The target is a carboxypeptidase-like regulatory domain-containing protein from Chitinophagaceae.

Target sequence: MQNKQLLFVLLILFFSSRGIAQADSRTLTGIVTTEHGTPIEGVSVQIKGKRYFSGSQADGIYYIPVKESDSVLVFRYAGYNTQEVKITGEREYNISLRKKTPQFASSFR

Starting nanobody, numbered sequentially along the chain: DVQLQASGGGSVQAGGSLRLSCVASQNISKFPVMGWYRQVPGSQRERVALIAGSLTRYAGSVEGRFTISRDNAKNSIYLQMNNLKPEDSAVYYCRANNGGSYWGQGTQVTVSS

Folding the sequences together gives this model.
């Protein structure tokens, strides 16, 4: 409840909440699949630079809480290329992972 | 880029049915995840149904009444909407994902009591 925010947004105000005056803590979701659409269980979903992470479920769906200051999600699964995705204001990010080529798989995890 | 064209909306009385279609300008086999979303004025777009491979998922408010399906040969996905309720009234959008996210134009569904 911030006084100034209330003020200038009478209408839009209403929601404002949605990300205008600032993104509040919120939960992102999506599905992680192979390039052929098969859901992948056990994919690590992590906010870049932080220790907390979540995982994709048996149906490939994941949920991860984020804060306004968080900007990148990192998806890791053994045998697949790590993928980074910029957080852009959407609440749902659906990701397809591509299998590693041996060379890049060994250079850094 | 892919263009998605949603159609099949309209007006119907509560209890009725509609079938939405979404036709893509490219082979939809390139989009592992597709879905239907809806939006009422003043609210965020919300997921209604998702299809990924053989997996389908539905919002709790529509489960048992709506069915998403996918036909790669026709480059289309569909949403069969049965037992429609006034709260299902919204603009419905289809979406395709392949690393990027692509949205169709909406089709209006209006359910009157």
């Amino acid at each position: 409840m911030q006084n100034k925010q209330l003020l200038f947004v009478l209408l839009i105000l209403f929601f404002s909440s949605r990300g205008i005056a600032q993104a509040d803590s919120r939960t992102l979701t999506g599905i992680v699949t192979t390039e052929h659409g098969t859901p992948i269980e056990g994919v690590s979903v992590q906010i870049k630079g932080k220790r907390y992470f979540s995982g994709s479920q048996a149906d490939g769906i994941y949920y991860i809480p984020v804060k306004e200051s968080d900007s990148v999600l990192v998806f890791r699964y053994a045998g697949y290329n790590t993928q980074e995705v910029k957080i852009t204001g959407e609440r749902e990010y659906n990701i397809s992972l591509r299998k590693k080529t041996p060379q890049f798989a060994s250079s850094f995890r | 880029d892919v263009q998605l064209q949603a159609s099949g909306g309209g007006s119907v009385q509560a209890g009725g049915s509609l079938r939405l279609s979404c036709v893509a300008s490219q082979n939809i086999s390139k989009f592992p995840v597709m879905g239907w979303y809806r939006q009422v004025p003043g609210s965020q777009r919300e997921r209604v149904a998702l299809i990924a491979g053989s997996l389908t998922r539905y919002a709790g408010s529509v489960e048992g009444r709506f069915t998403i399906s996918r036909d790669n040969a026709k480059n289309s996905i569909y949403l069969q909407m049965n037992n429609l309720k006034p709260e299902d009234s919204a603009v419905y959008y289809c979406r395709a994902n392949n690393g990027g996210s692509y949205w169709g134009q909406g089709t209006q569904v209006t359910v009157s009591s």

All structures and binding changes here are computational predictions, unconfirmed by measurement.

Would L50P with L55Q hurt the binder's grip? Both sit in CDR2, where L50 rests against the target's I31, and L55 against its P39 and D59. Yes, binding is predicted to weaken, and no reliable pose emerges. Proline may distort the backbone at position 50, but the two changes can't be judged separately.

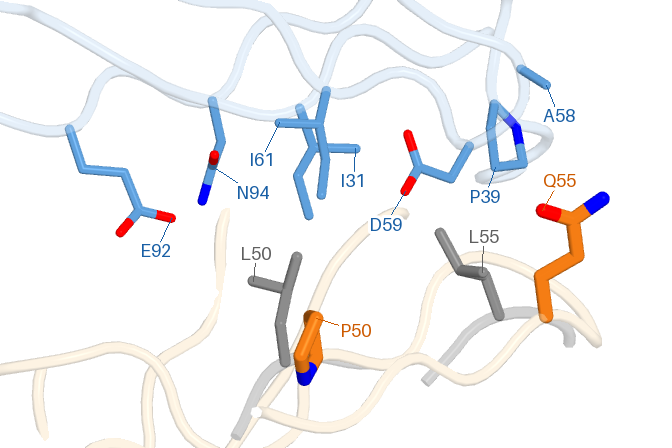
L50P and L55Q near the target's I31, P39 and D59, with old side chains in gray, new ones in orange and target residues in blue. Each close-up shows one of several predicted models, with close polar atoms joined by dashes; the discussion ignores those that don't recur across predictions.

Should we expect R95S to leave binding intact? This CDR3 arginine forms salt bridges with the target's E90 and E92 and a hydrogen bond to the backbone of E92. No, the prediction is a change for the worse. Serine cannot make salt bridges, but with the placement uncertain, we can't tell whether that is the cause.

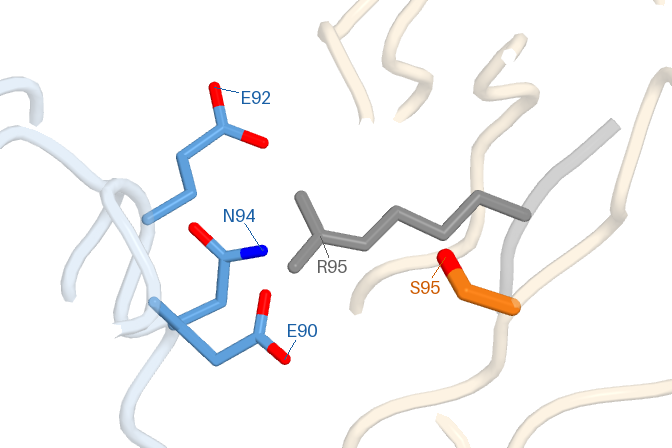
R95S beside the target's E90, E92 and N94.

Is G53Y with N97I worth a try? G53 in CDR2 makes a backbone-to-backbone hydrogen bond with the target's G37, while N97 in CDR3 touches and hydrogen-bonds to the target's N94. Probably not, as binding is predicted to fall. The variant finds no convincing fit. Tyrosine could crowd the target's loop, and isoleucine lacks a hydrogen-bonding side chain, so either might contribute.

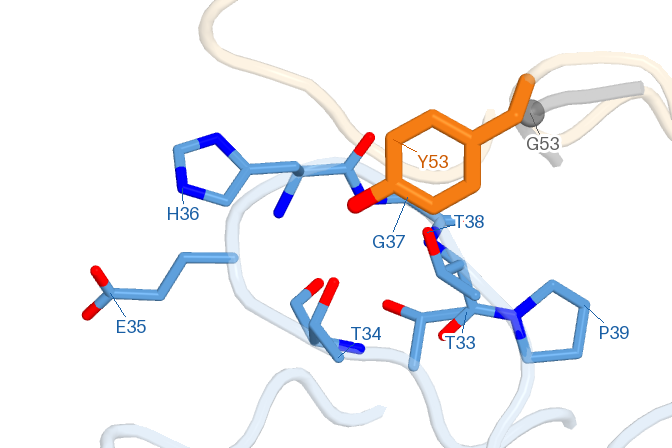
G53Y, laid onto the baseline pose, by the target's T33 to P39.

Does L55S, replacing the leucine that lies against the target's P39 and D59, hold on more tightly? Seemingly not; the predicted grip stays similar, and we keep the baseline. Serine only grazes P39. The binder's R95 loses its salt bridge to the target's E92, while framework residues Y37, Q44 and W103 gain contacts with the target's N94, R91 and E90, respectively. Leucine appears dispensable here.

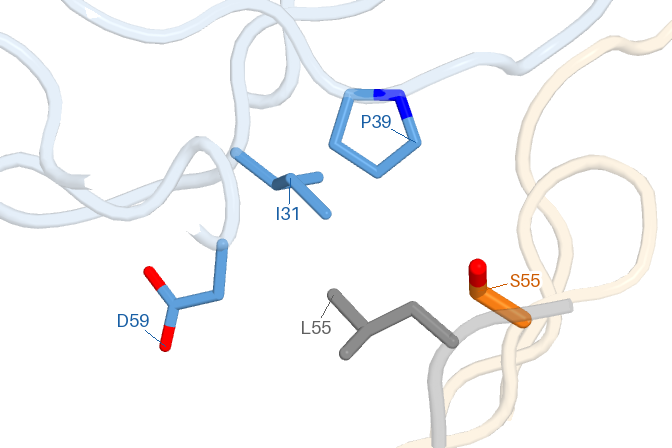
L55S with the target's I31, P39 and D59.

What is the impact of L55H with G99Y? L55 touches the target's P39 and D59, whereas G99 in CDR3 has no lasting contact. Predicted binding strength increases, and this becomes the baseline.

H55 stays against P39, and Y99 reaches the target's S96 and R98, hydrogen-bonding to the arginine. The binder's Q44 and W103 gain contacts too, though G53 loses its backbone bond and R95 its bridge to the target's E92. An aromatic ring on previously unused surface is a plausible source of the gain, but histidine may share the credit.

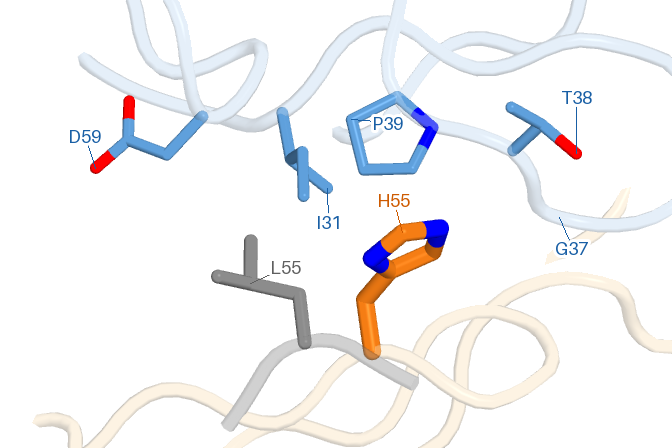
L55H near the target's I31, G37, P39 and D59.

If you tried R57S with N97K, what would you anticipate? R57 in CDR2 lies against the target's I61 and D59, forming a salt bridge with the latter, and N97 hydrogen-bonds to the target's N94. A steep decline is predicted, with no trustworthy pose. Removing a charge pair could be costly, as could fitting a long lysine into asparagine's place.

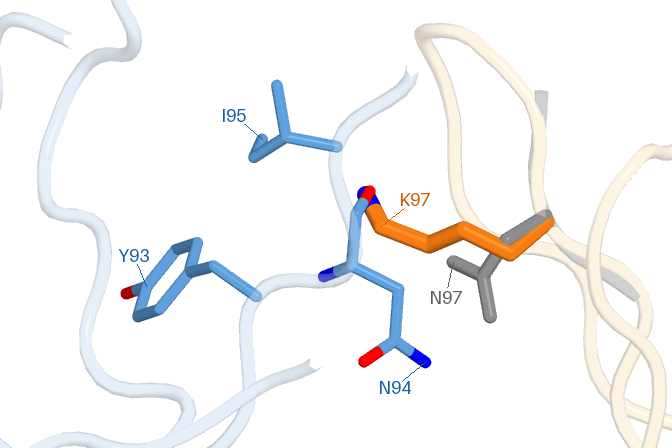
N97K, laid onto the baseline pose, beside the target's Y93, N94 and I95.

Would P32E with R95Y loosen the binder's hold? P32 in CDR1 sits against the target's E35, and R95 bonds to the target's E90 and the backbone of E92. Yes, predicted binding is much weaker, and the complex can't be placed with confidence. Glutamate next to E35 may be repelled, while tyrosine brings a bulky ring to position 95.

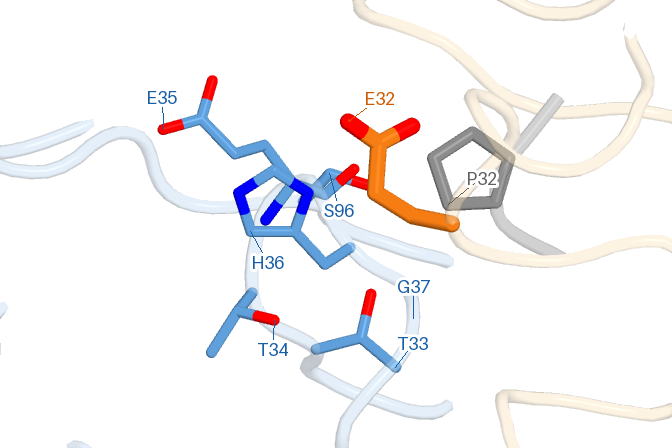
P32E facing the target's T33 to G37 and S96.

Should G53S affect binding, now that this glycine only brushes the target's H36 and G37? It is predicted to leave binding intact, and the baseline keeps glycine. Serine settles against G37, and the binder's R47 gains contact with the target's E92. There seems to be room for a small side chain, without a clear reward.

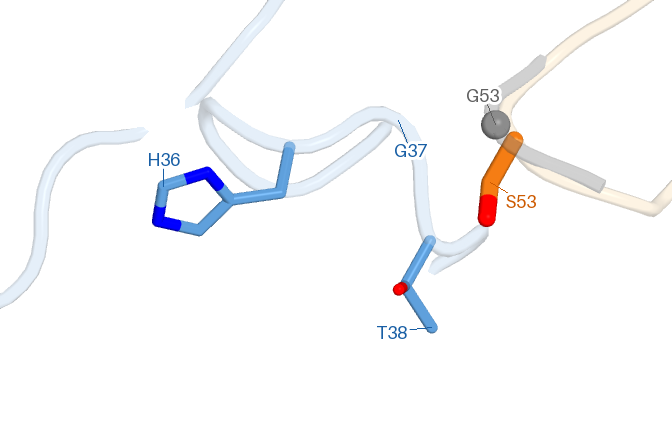
G53S next to the target's H36, G37 and T38.

How about P32N alone, replacing the proline that meets the target's E35? Probably not worth it: a large drop in binding is predicted, and no dependable pose is found. Asparagine is uncharged, so repulsion can't explain this one. Proline may be holding CDR1 in a shape that fits the target.

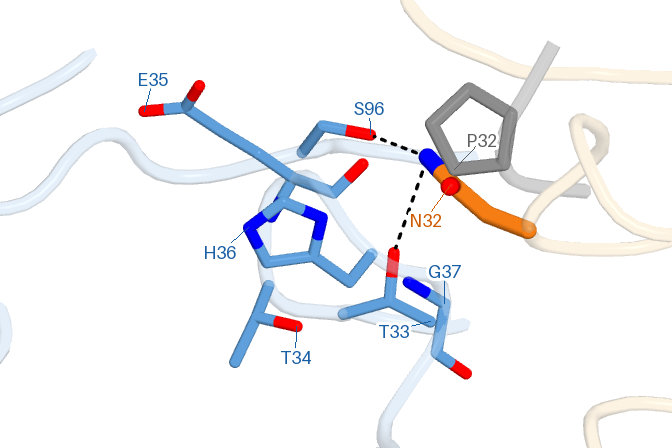
P32N near the target's T34, E35, H36 and S96.

Does V33I, at the CDR1 valine touching the target's I31 and N94, give a tighter hold? Seemingly yes, by a large predicted margin, and it joins the baseline.

Isoleucine keeps both contacts and adds the target's T33 and I95. The binder's P32 now reaches the target's S96, its N98 pairs backbones with that serine, and its R47 lies against the target's E92. One extra carbon probably fills spare space over the target's strands, helping the neighboring loops settle.

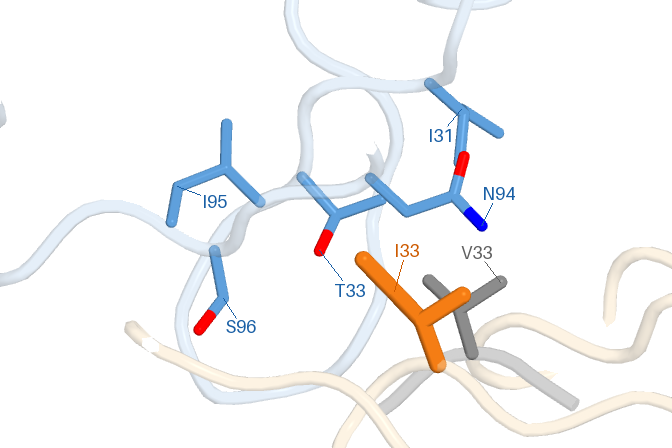
V33I among the target's I31, T33, N94, I95 and S96.

What does N97T do to binding, given that this asparagine both touches and hydrogen-bonds to the target's N94? Predicted strength decreases. Threonine keeps the contact but loses the hydrogen bond. Its shorter, branched side chain probably can't reproduce that bond, which seems useful in this baseline.

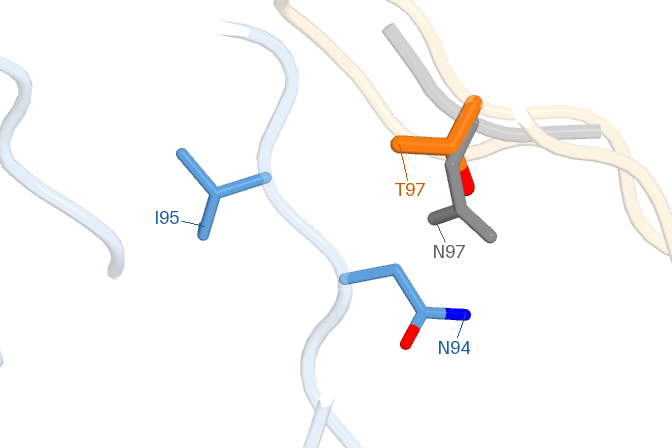
N97T with the target's N94 and I95.

What would you anticipate from P32N with G53Q? P32 now rests on the target's E35 and S96, while G53 skims its H36 and G37. A sharp decline is predicted, without a credible pose. P32N was similarly damaging alone, so losing proline may be enough, and we learn little about glutamine.

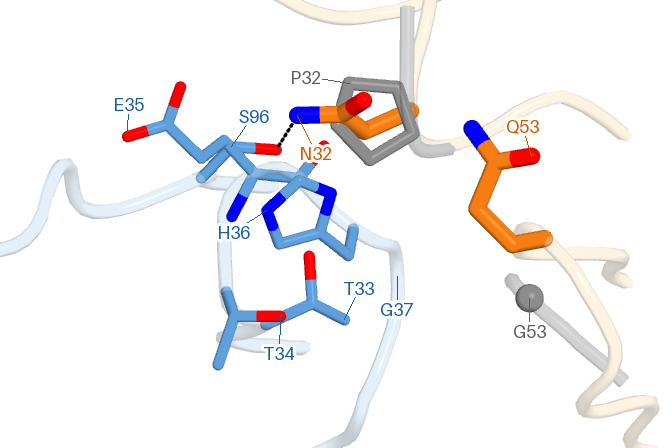
P32N and G53Q around the target's T33 to G37 and S96.

Would R95N hurt, by removing the salt bridge to the target's E90 and the hydrogen bond to its E92 backbone? No, it is predicted to improve binding, and it becomes the baseline.

Asparagine itself only grazes the target's N94. However, the framework's R45 now forms a salt bridge with E90, and Q44 bonds to the backbone of the target's G89, while the binder's N97 and W103 lose their hydrogen bonds. The gain may come from this rearrangement, with one arginine taking over from another. Serine fared worse in the starting design, so simply shortening this side chain is no general recipe.

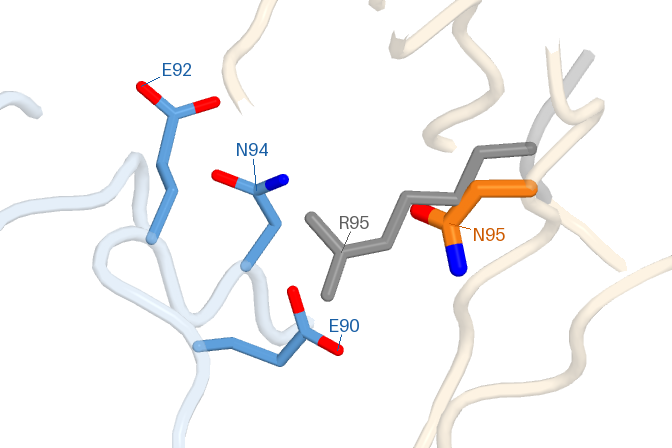
R95N beside the target's E90, E92 and N94.

Should we expect A52D to leave binding as it is? This CDR2 alanine makes light contact with the target's I31, T33 and G37. No, it is predicted to be far worse, and the binder's position becomes uncertain. Aspartate probably forces a charge into a tight spot with no positive partner.

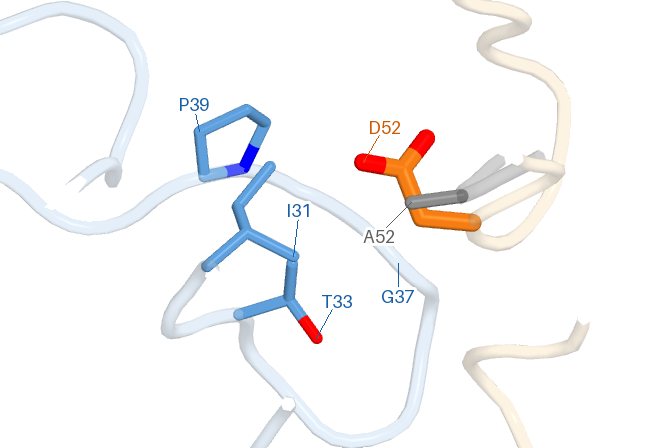
A52D near the target's I31, T33, G37 and P39.

Is N98M with Y99E worth making? The backbone of N98 in CDR3 hydrogen-bonds to the target's S96, and Y99 now lies against the target's E35 and R98, hydrogen-bonding to E35. Probably not; binding is predicted to fall a long way.

M98 keeps one bond to S96 but loses the backbone pairing. E99 gains a salt bridge with the target's R98 and a bond from its backbone to the target's Q83, yet gives up E35. The new charge pair apparently can't offset the losses, though neither change is isolated.

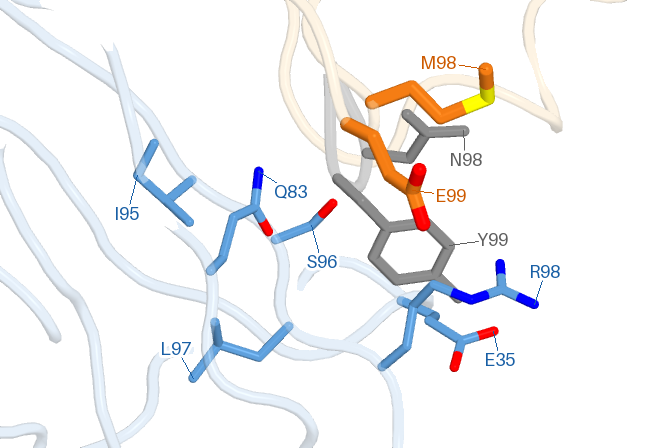
N98M and Y99E by the target's E35, Q83, S96 and R98.

Does N97V grip more tightly, now that N97 touches the target's N94 without a hydrogen bond? Seemingly not; predicted binding stays similar, and asparagine remains. Valine preserves the contact, although the binder's N98 loses its bonds to the target's S96, and W103 leaves the target's E90. Unlike with threonine earlier, position 97 has no hydrogen bond to give up, which may explain the tolerance.

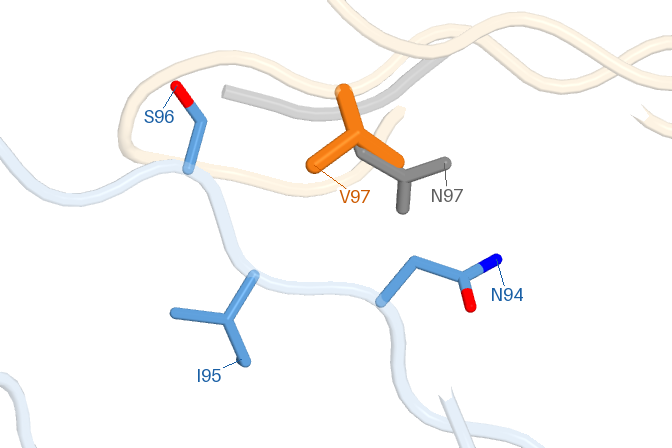
N97V next to the target's N94, I95 and S96.

What is the effect of L50G with A52S? L50 lightly touches the target's I31, E92 and N94, and A52 its I31, T33 and G37. Predicted binding strength decreases. S52 sits against G37, but G50 has no consistent contact, and the binder's R45 packs less against the target's E90. Removing leucine may leave a gap, although serine could also be responsible.

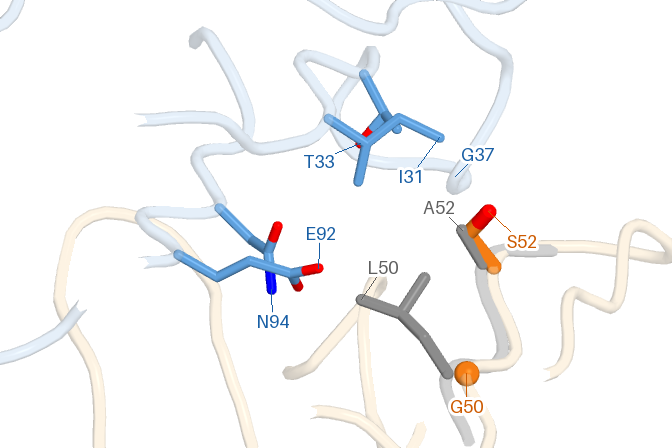
L50G and A52S with the target's I31, T33, G37, E92 and N94.

The best design carries V33I, L55H, R95N and G99Y. It has a confidently modelled interface and is predicted to bind far better than the starting nanobody.

Final sequence: DVQLQASGGGSVQAGGSLRLSCVASQNISKFPIMGWYRQVPGSQRERVALIAGSHTRYAGSVEGRFTISRDNAKNSIYLQMNNLKPEDSAVYYCNANNYGSYWGQGTQVTVSS

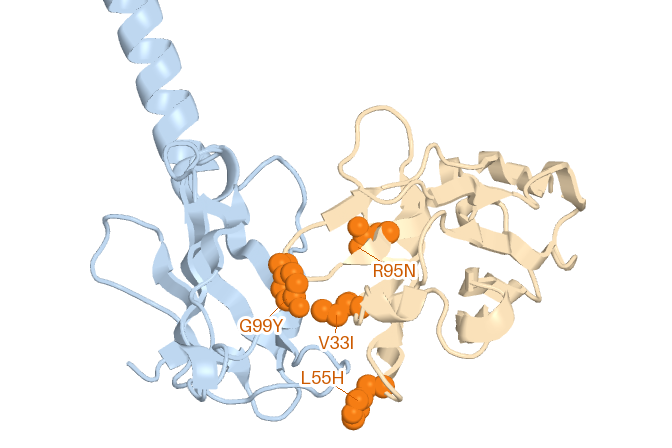
The final complex, with the target in pale blue, the binder in pale orange and the changed side chains as orange spheres.

So what does this target want? The predictions favor a snug hydrophobic side chain over its I31, T33, N94 and I95, with isoleucine at binder position 33 giving the largest gain. Beside it, they favor proline at 32. In CDR3, the favored arrangement pairs the backbone of N98 with the target's S96 and lays Y99 across the target's E35 and R98.

At the target's acidic loop, the preferred design relies on the framework: R45 pairs with the target's E90, and R47 with its E92, supported by the binder's Y37, Q44 and W103. Asparagine then beats arginine at binder position 95. Position 55, by the target's P39, tolerates some variety, 53 accepts glycine or serine, and 97 can take valine once its hydrogen bond is gone.

The predictions argue against replacing the binder's P32 or putting aspartate at 52. With less certainty, since these changes came in pairs, they also discourage removing L50 or R57, adding bulk at 53, and replacing N98 and Y99.